Engineer: The target is the HK97 gp10 family phage protein from Sinirhodobacter populi: MLTAVESDFYRRKSFDFLRENEEFVKLELTQAAQKLAEEAQLLIRVKDKRKKRKPPCVLVTRTSGSGWGPQVVWIRYSTKTFKFSNGDQKRLTQVIPRGQSLRYPNAIFKGYEPELRLELQKIEERAAAIRRDIRFWSEVFRTAKKADEQGIAR

The starting nanobody, numbered sequentially along its chain, is: QVQLQESGGGLVQPGGSLRLSCAASGRTFSVGLMSWFRQAPGKEREFVAVAGRRSGLVFYADSVQGRFTVSRDDAKNTVYLQMNSLKPEDTAVYYCAIRGYDDNYGYMEYWGQGTQVTVSS

The two are predicted to dock like this:
């Protein structure tokens, strides 16, 4: 089925088509990740009733990494600070490690009040789904490039 | 570094209106959330309103819902708070805050100096 419908398309512009479609998929995944991160940050801003201004962890989207597509990660504040030339200090942030798992353990939310933890766990379920999509499409495009370079998909 | 400057505070009668502005200057980033907080004397700072980068992503504290409107102009890196039907309990120092993530600088948070709003009874 794939070879019948897509063979002419693959041969004529396969490299450019792969590259253009790959970037579109990365863009869509990045936008979905960024929207989810903003939703999480807004939820924390609104519902975190603790006295402290700094959240225990925050969901962000990173695009500067060496991996394929966006990275959807929780960060936390470290104990280290950076001092600006004007005397201001900012607490540095660190990515919370996840290893090869698609999902962070619920324990990363232990600094939040229980009701908010449950809502953040639902956010993390959606983040895991995006991470699964990133992994899937990374493999699709990696496999397609390999086949194209080898001429297998003729 | 980012500097925030609030303006538009002042003295107003109950039922009146004020419009606060907060302009960000200096090194600018794609800012995720622009927020308003307030702190009355003897009380903890409380959330008032938040506007995200995308149109339509706004949220309000219950105590101001329907009376206050937050908006932002991303081209000017400015957030606004239109405050209508003001009550004496709205008397506070109002702060703007900006939170956002940047790949080079990490998760950043900046606060303004505050502007006084006084609603006389």
């Amino acid at each position: 089925m794939l070879t019948a419908v897509e063979s002419d398309f693959y041969r004529r512009k396969s490299f450019d088509f792969l590259r253009e479609n790959e970037e579109f998929v990365k863009l869509e995944l990045t936008q979905a990740a960024q929207k989810l991160a903003e939703e999480a940050q807004l939820l924390i801003r609104v519902k975190d009733k603790r006295k402290k201004r700094k959240p225990p962890c925050v969901l962000v989207t990173r695009t500067s990494g060496s991996g394929w597509g966006p990275q959807v990660v929780w960060i936390r504040y470290s104990t280290k600070t950076f001092k600006f030339s004007n005397g201001d200090q900012k607490r540095l942030t660190q990515v919370i490690p996840r290893g090869q798992s698609l999902r962070y353990p619920n324990a990363i939310f232990k600094g939040y009040e229980p009701e908010l933890r449950l809502e953040l766990q639902k956010i993390e379920e959606r983040a895991a789904a995006i991470r699964r999509d990133i992994r899937f499409w990374s493999e699709v495009f990696r496999t397609a490039k390999k086949a194209d370079e080898q001429g297998i998909a003729r | 570094q980012v500097q925030l400057q609030e303006s538009g505070g002042g003295l107003v009668q109950p039922g009146g209106s004020l419009r606060l502005s907060c302009a960000a200057s200096g090194r600018t980033f794609s800012v995720g959330l622009m927020s308003w907080f307030r702190q009355a004397p003897g009380k903890e700072r409380e959330f008032v309103a938040v506007a995200g980068r995308r149109s339509g992503l706004v949220f309000y504290a219950d105590s101001v819902q329907g009376r206050f409107t937050v908006s932002r102009d991303d081209a000017k890196n400015t957030v606004y708070l239109q405050m209508n039907s003001l009550k004496p309990e709205d008397t506070a120092v109002y702060y703007c805050a900006i939170r956002g993530y940047d790949d080079n600088y990490g998760y950043m948070e900046y606060w303004g100096q505050g502007t006084q709003v006084t609603v006389s009874s």

Analyst: All structures and outcomes here are predictions from a model, with no experimental test behind them.

Engineer: What does proline in place of the nanobody's Val50, in CDR2, do?

Analyst: The predicted effect is negative. Val50 rests against target Leu42, and the proline candidate has no reliable docked position. Proline may distort the backbone supporting that hydrophobic contact.

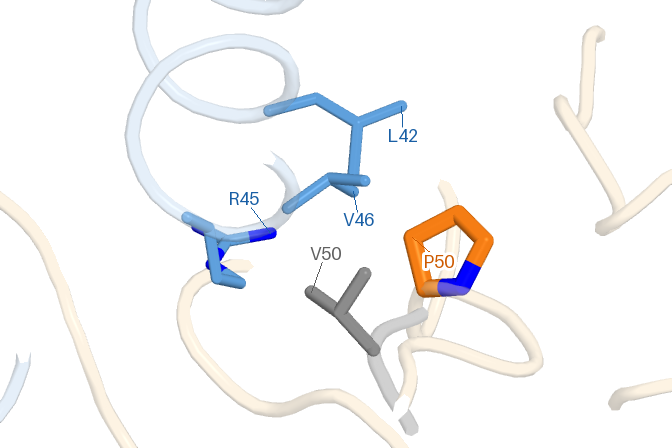
Proline in place of Val50 near target Leu42, Arg45 and Val46, with the old side chain gray, the new orange and target residues blue. In every panel, a dashed line is a polar contact in that particular model; the description keeps to bonds found in a majority of the models.

Engineer: And tryptophan in place of Ser35, in CDR1?

Analyst: It comes out behind in the prediction. The small serine only grazes target Arg45. With tryptophan the binding position is uncertain, perhaps for lack of room.

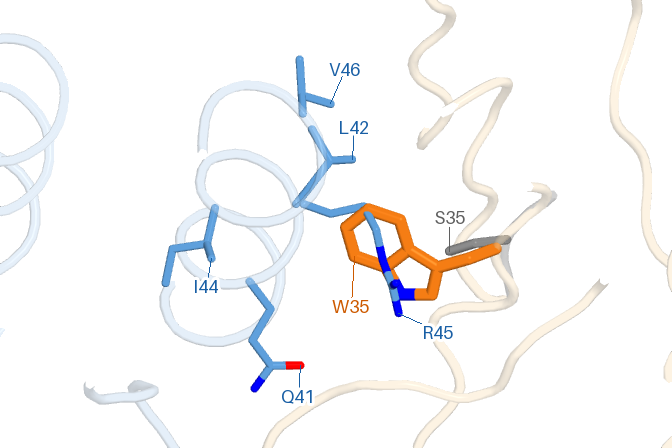
Tryptophan in place of Ser35, overlaid on the earlier pose near target Gln41, Leu42 and Arg45.

Engineer: What about lysine in place of Ser35, with tryptophan in place of Arg99 in CDR3?

Analyst: Predicted binding is weaker, with no dependable pose. Replacing Arg99 removes a like charge near target Arg45, but lysine could put another beside it. Either swap might be responsible.

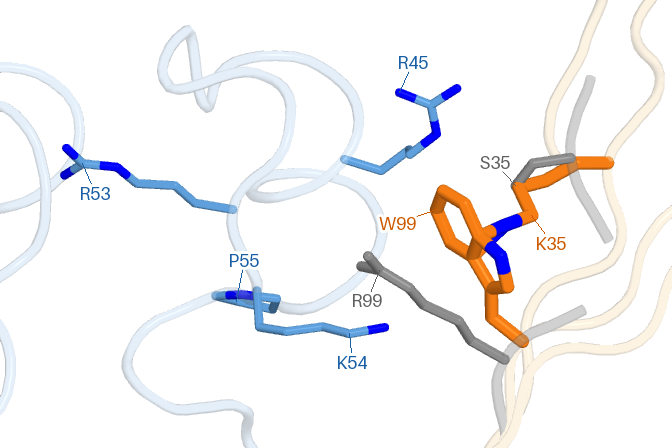
Lysine in place of Ser35 and tryptophan in place of Arg99, near target Arg45 and Pro55.

Engineer: How does methionine in place of Asp103, in CDR3, fare?

Analyst: It underperforms in silico and cannot be placed with confidence. Asp103 hydrogen-bonds to target Thr63 and the backbone of target Ser64, a polar role that methionine probably fills poorly.

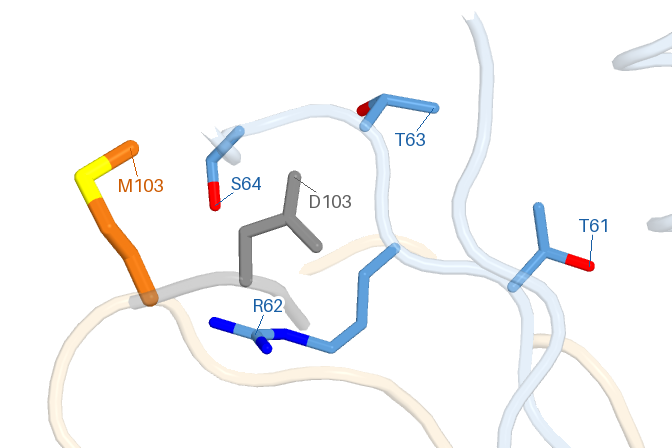
Methionine in place of Asp103, overlaid on the earlier pose near target Thr63 and Ser64.

Engineer: Take leucine in place of Phe59, in CDR2, and arginine in place of Tyr110, in CDR3.

Analyst: The pair is computed to be unfavorable, and its docking is uncertain. Phe59 covers target Leu42 and Val46, while Tyr110 brushes target Lys90. Leucine may cover less and arginine may repel the lysine, but the effects are not separated.

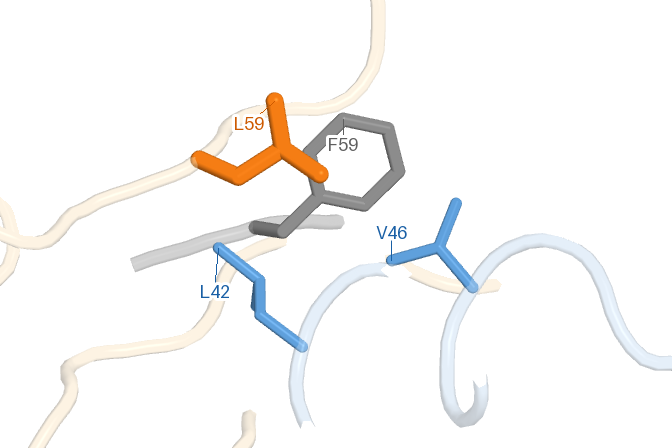
Leucine in place of Phe59, beside target Leu42 and Val46.

Engineer: Does threonine in place of Leu33, in CDR1, change anything?

Analyst: Predicted binding weakens, and no clear pose emerges. Leu33 lies against target Gln41, and the shorter, more polar threonine may leave a gap.

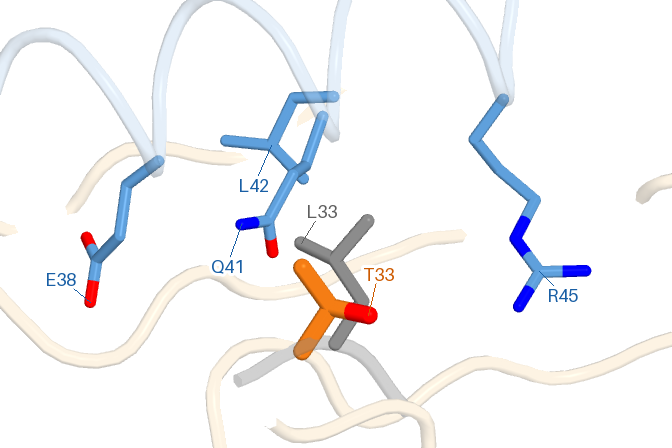
Threonine in place of Leu33, near target Glu38, Gln41 and Leu42.

Engineer: Suppose lysine in place of Gly52, in CDR2, accompanies leucine in place of Phe59.

Analyst: That candidate falls behind in the prediction, without a reliable pose. Gly52 just reaches target Glu38, so lysine offers a complementary charge but might not fit. The ring over target Leu42 and Val46 is also gone, so the cause is unclear.

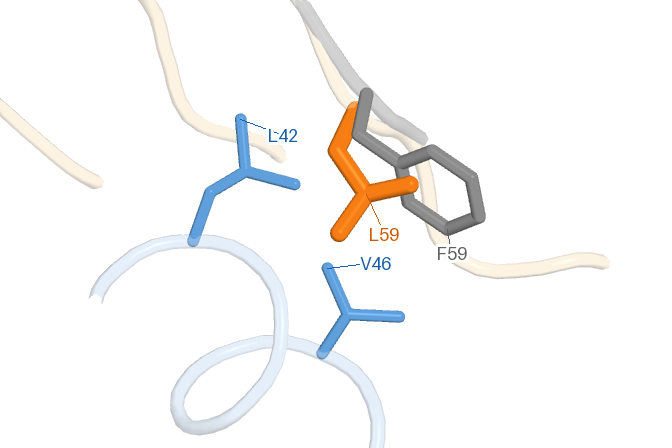
Leucine in place of Phe59, overlaid on the earlier pose beside target Leu42 and Val46.

Engineer: What happens with arginine in place of both Leu57, in CDR2, and Tyr110?

Analyst: The predicted effect is negative. Leu57 leans on target Glu38, which could attract arginine, whereas target Lys90 could repel one at position 110. The docking is too uncertain to show either effect.

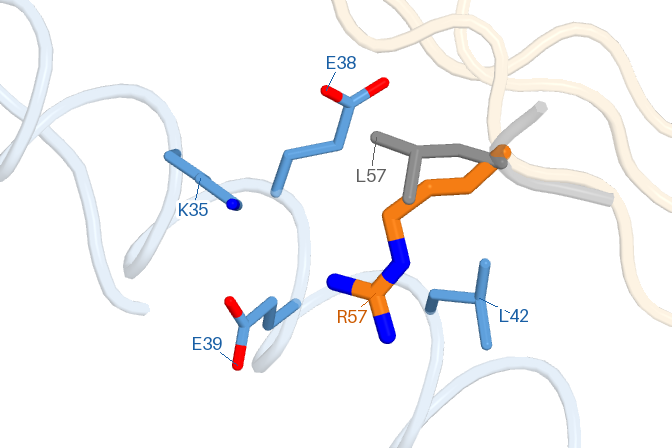
Arginine in place of Leu57, overlaid on the earlier pose near target Glu38, Glu39 and Leu42.

Engineer: And tyrosine in place of Arg54, in CDR2?

Analyst: Predicted binding is stronger, and this becomes the parent sequence. Arginine lay against target Lys35, a like charge. Tyrosine spreads across target Gln34, Lys35 and Glu38, with a backbone hydrogen bond to Glu38, which the nanobody's Ser55 now touches too. A broad, neutral ring seems to suit this helix, even though CDR3 loses hydrogen bonds to target Arg62 and Ser64.

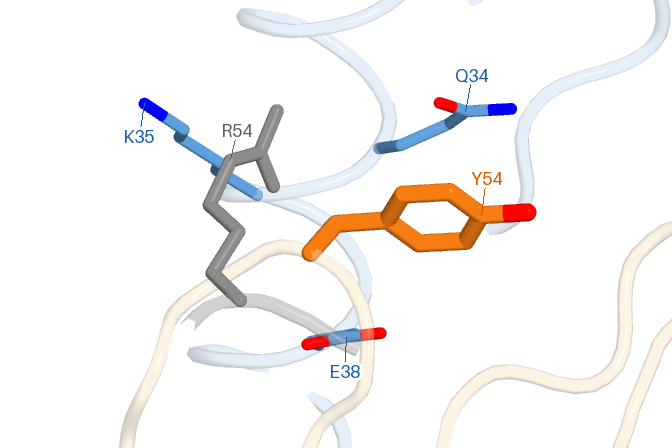
Tyrosine in place of Arg54 near target Gln34, Lys35 and Glu38, with the old binder overlaid on the new pose.

Engineer: How about leucine in place of Ser35, plus histidine in place of Tyr105 in CDR3?

Analyst: It underperforms by a wide margin in silico, with no trustworthy pose. Leucine may crowd target Arg45, and histidine offers less hydrophobic surface where Tyr105 meets target Phe82. Their shares are unknown.

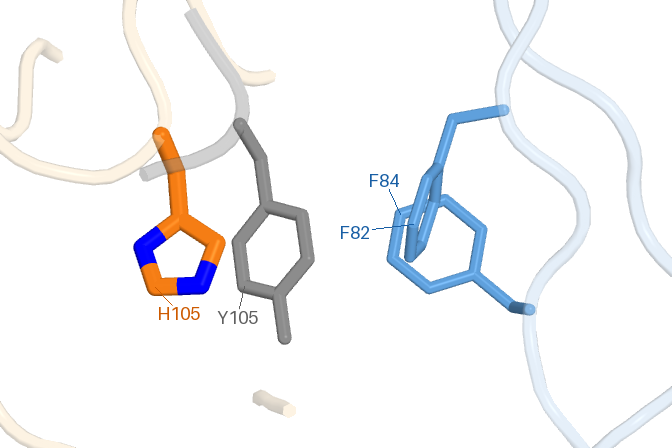
Histidine in place of Tyr105, overlaid on the earlier pose near target Phe82 and Phe84.

Engineer: What does lysine in place of Tyr107, in CDR3, do?

Analyst: Predicted binding is much weaker, and the docking becomes uncertain. Tyr107 nestles against target Gln41, Val58 and Ile75, while its backbone hydrogen-bonds to target Thr93. A flexible, charged chain probably cannot replace the ring on this largely hydrophobic patch.

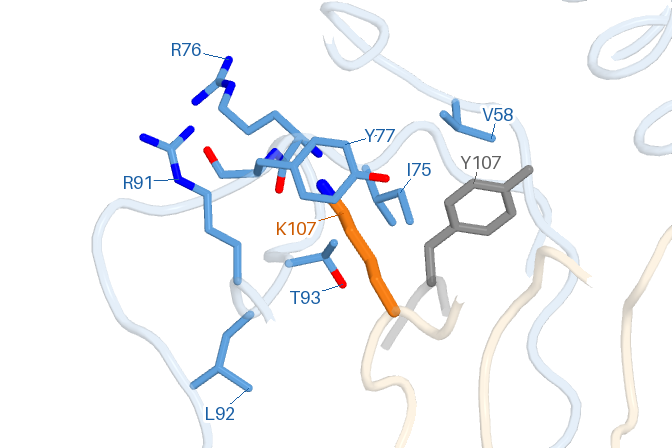
Lysine in place of Tyr107, overlaid on the earlier pose near target Val58, Ile75 and Thr93.

Engineer: And tyrosine in place of Phe59?

Analyst: It comes out ahead in the prediction and is carried forward. Both rings cover target Leu42 and Val46, so local contacts do not explain the gain. Elsewhere, the nanobody's Glu44 forms a salt bridge with target Lys51, its Tyr101 regains a hydrogen bond to target Arg62, and its Tyr110 settles against target Lys90, though its Ser55 stops packing against target Glu38.

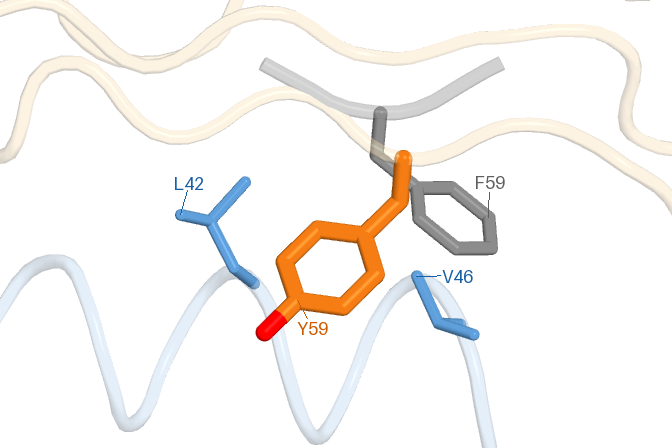
Tyrosine in place of Phe59, beside target Leu42 and Val46.

Engineer: Consider alanine in place of Val50, with lysine in place of Arg53 in CDR2.

Analyst: Together they are computed to be unfavorable. Valine contacts target Leu42 and Arg45, whereas alanine scarcely reaches Leu42. Lysine keeps the backbone hydrogen bond to target Glu38. The nanobody also loses its Leu33 contact with Glu38 and its Glu44 salt bridge. Thinner packing is a plausible cause, though neither swap is isolated.

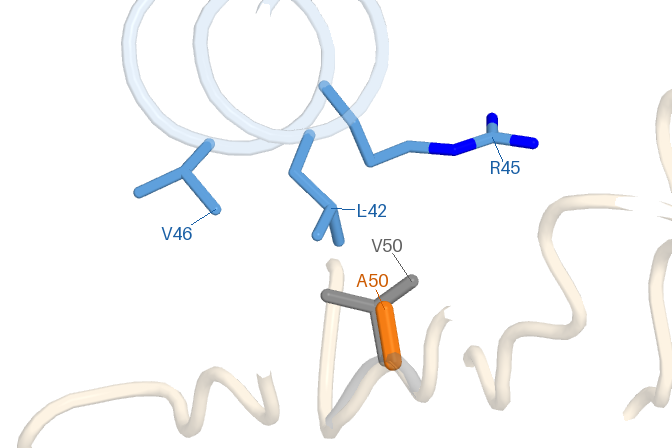
Alanine in place of Val50, near target Leu42, Arg45 and Val46.

Engineer: What about leucine in place of Ser35, with phenylalanine back in place of Tyr59?

Analyst: The predicted effect is strongly negative, with no settled pose. In the parent sequence, Ser35 hydrogen-bonds to target Arg45, which leucine's side chain cannot do. The other swap undoes an earlier gain over target Leu42 and Val46, so both may contribute.

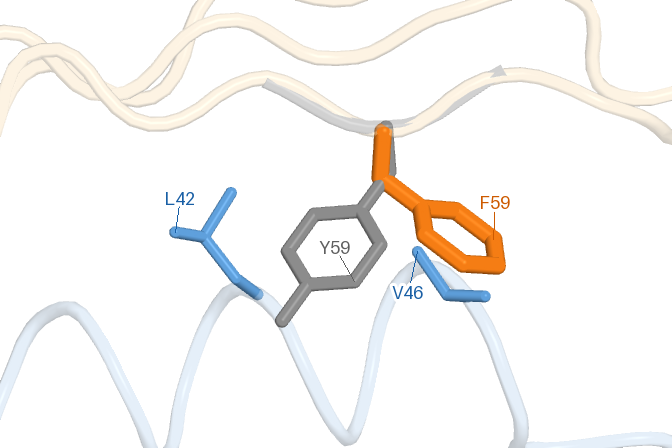
Phenylalanine in place of Tyr59, overlaid on the earlier pose beside target Leu42 and Val46.

Engineer: How does aspartate in place of Gly106, in CDR3, fare?

Analyst: It lands far behind in the prediction. Glycine only skims target Thr93. Aspartate gains a salt bridge with target Lys90, and the nanobody's Tyr105 and Tyr107 pick up target Arg62 and Tyr77, respectively. However, its Tyr101 loses both packing and hydrogen bonding with Arg62, and its Gln1 leaves target Phe84. The loop may need glycine's flexibility more than a new charge pair.

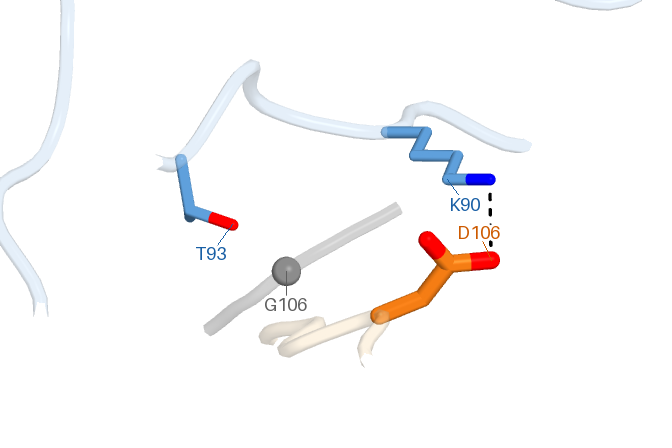
Aspartate in place of Gly106, near target Lys90 and Thr93.

Engineer: And lysine in place of Arg53, with aspartate in place of Asn104 in CDR3?

Analyst: This candidate outperforms the parent sequence in silico and replaces it. Lysine retains the backbone hydrogen bond to target Glu38, and neither residue at position 104 contacts the target steadily. The contacts do not explain the gain, and neither swap can be credited alone.

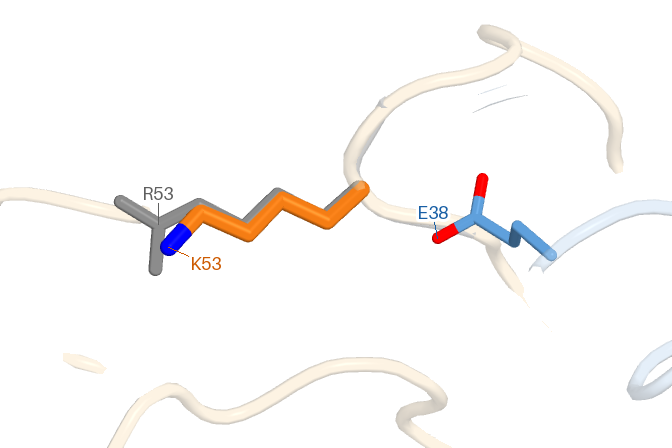
Lysine in place of Arg53, beside target Glu38.

Engineer: What about glycine in place of Ser55, in CDR2, and threonine in place of Asp103?

Analyst: Predicted binding is far weaker. Ser55 hydrogen-bonds to target Glu38, while glycine merely grazes target Lys35. Threonine trades aspartate's hydrogen bonds with target Ser64 for packing against target Val60 and Arg62. The nanobody shifts: its Leu33 and Leu57 gain contacts, but its Phe37 and Val50 leave target Arg45, and its Tyr101 leaves target Val60. Losing polar anchors in two loops may allow that slide.

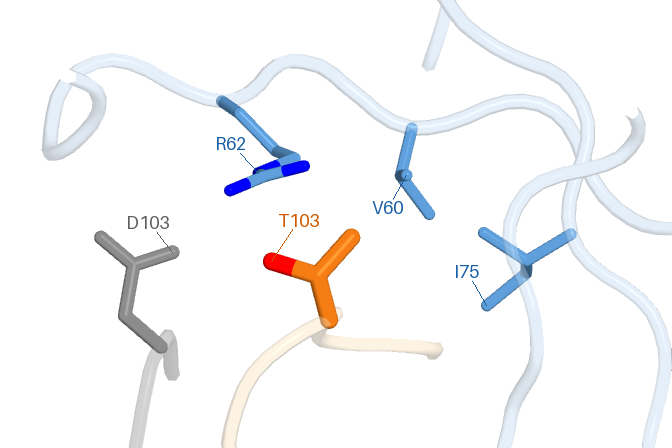
Threonine in place of Asp103 near target Val60, Arg62 and Ile75, with the old binder overlaid on the new pose.

Engineer: Which design is best overall?

Analyst: The one carrying Lys53, Tyr54, Tyr59 and Asp104. It comes out far ahead of the start in the prediction, with a confidently modelled interface. Its sequence is: QVQLQESGGGLVQPGGSLRLSCAASGRTFSVGLMSWFRQAPGKEREFVAVAGKYSGLVYYADSVQGRFTVSRDDAKNTVYLQMNSLKPEDTAVYYCAIRGYDDDYGYMEYWGQGTQVTVSS

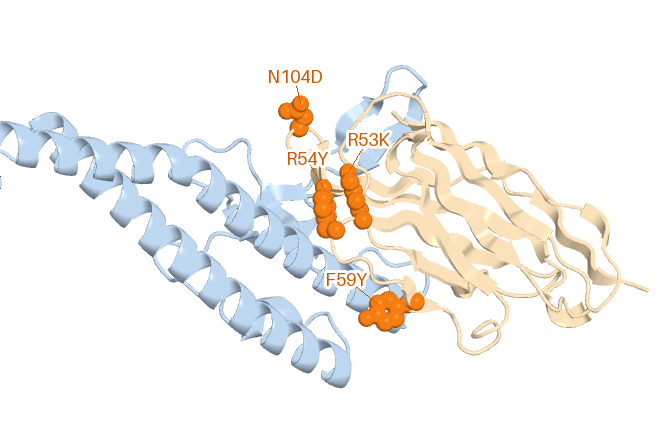
The final complex, with the target pale blue, the binder pale orange and side chains that differ from the start as orange spheres.

Engineer: What does this target want from a binder?

Analyst: Along the target helix from Gln34 to Val46, the predictions favor tyrosines at nanobody positions 54 and 59, hydrophobic support from Leu33, Phe37, Phe47 and Val50, and small hydrogen-bonding serines at 35 and 55, facing target Arg45 and Glu38, respectively.

On the target's strands, they favor CDR3 aromatics: Tyr101 against target Val60, Arg62 and Ile75, Tyr105 against target Phe82 and Phe84, and Tyr107 against target Val58 and Ile75. They also favor the nanobody's Asp103 for hydrogen bonding to target Ser64, and glycine at 106.

They disfavor proline at 50, threonine at 33, lysine at 107 and a new salt bridge that costs established contacts. Bulk at 35 and smaller side chains at 50 or 59 also look unfavorable, although much of that evidence comes from paired swaps.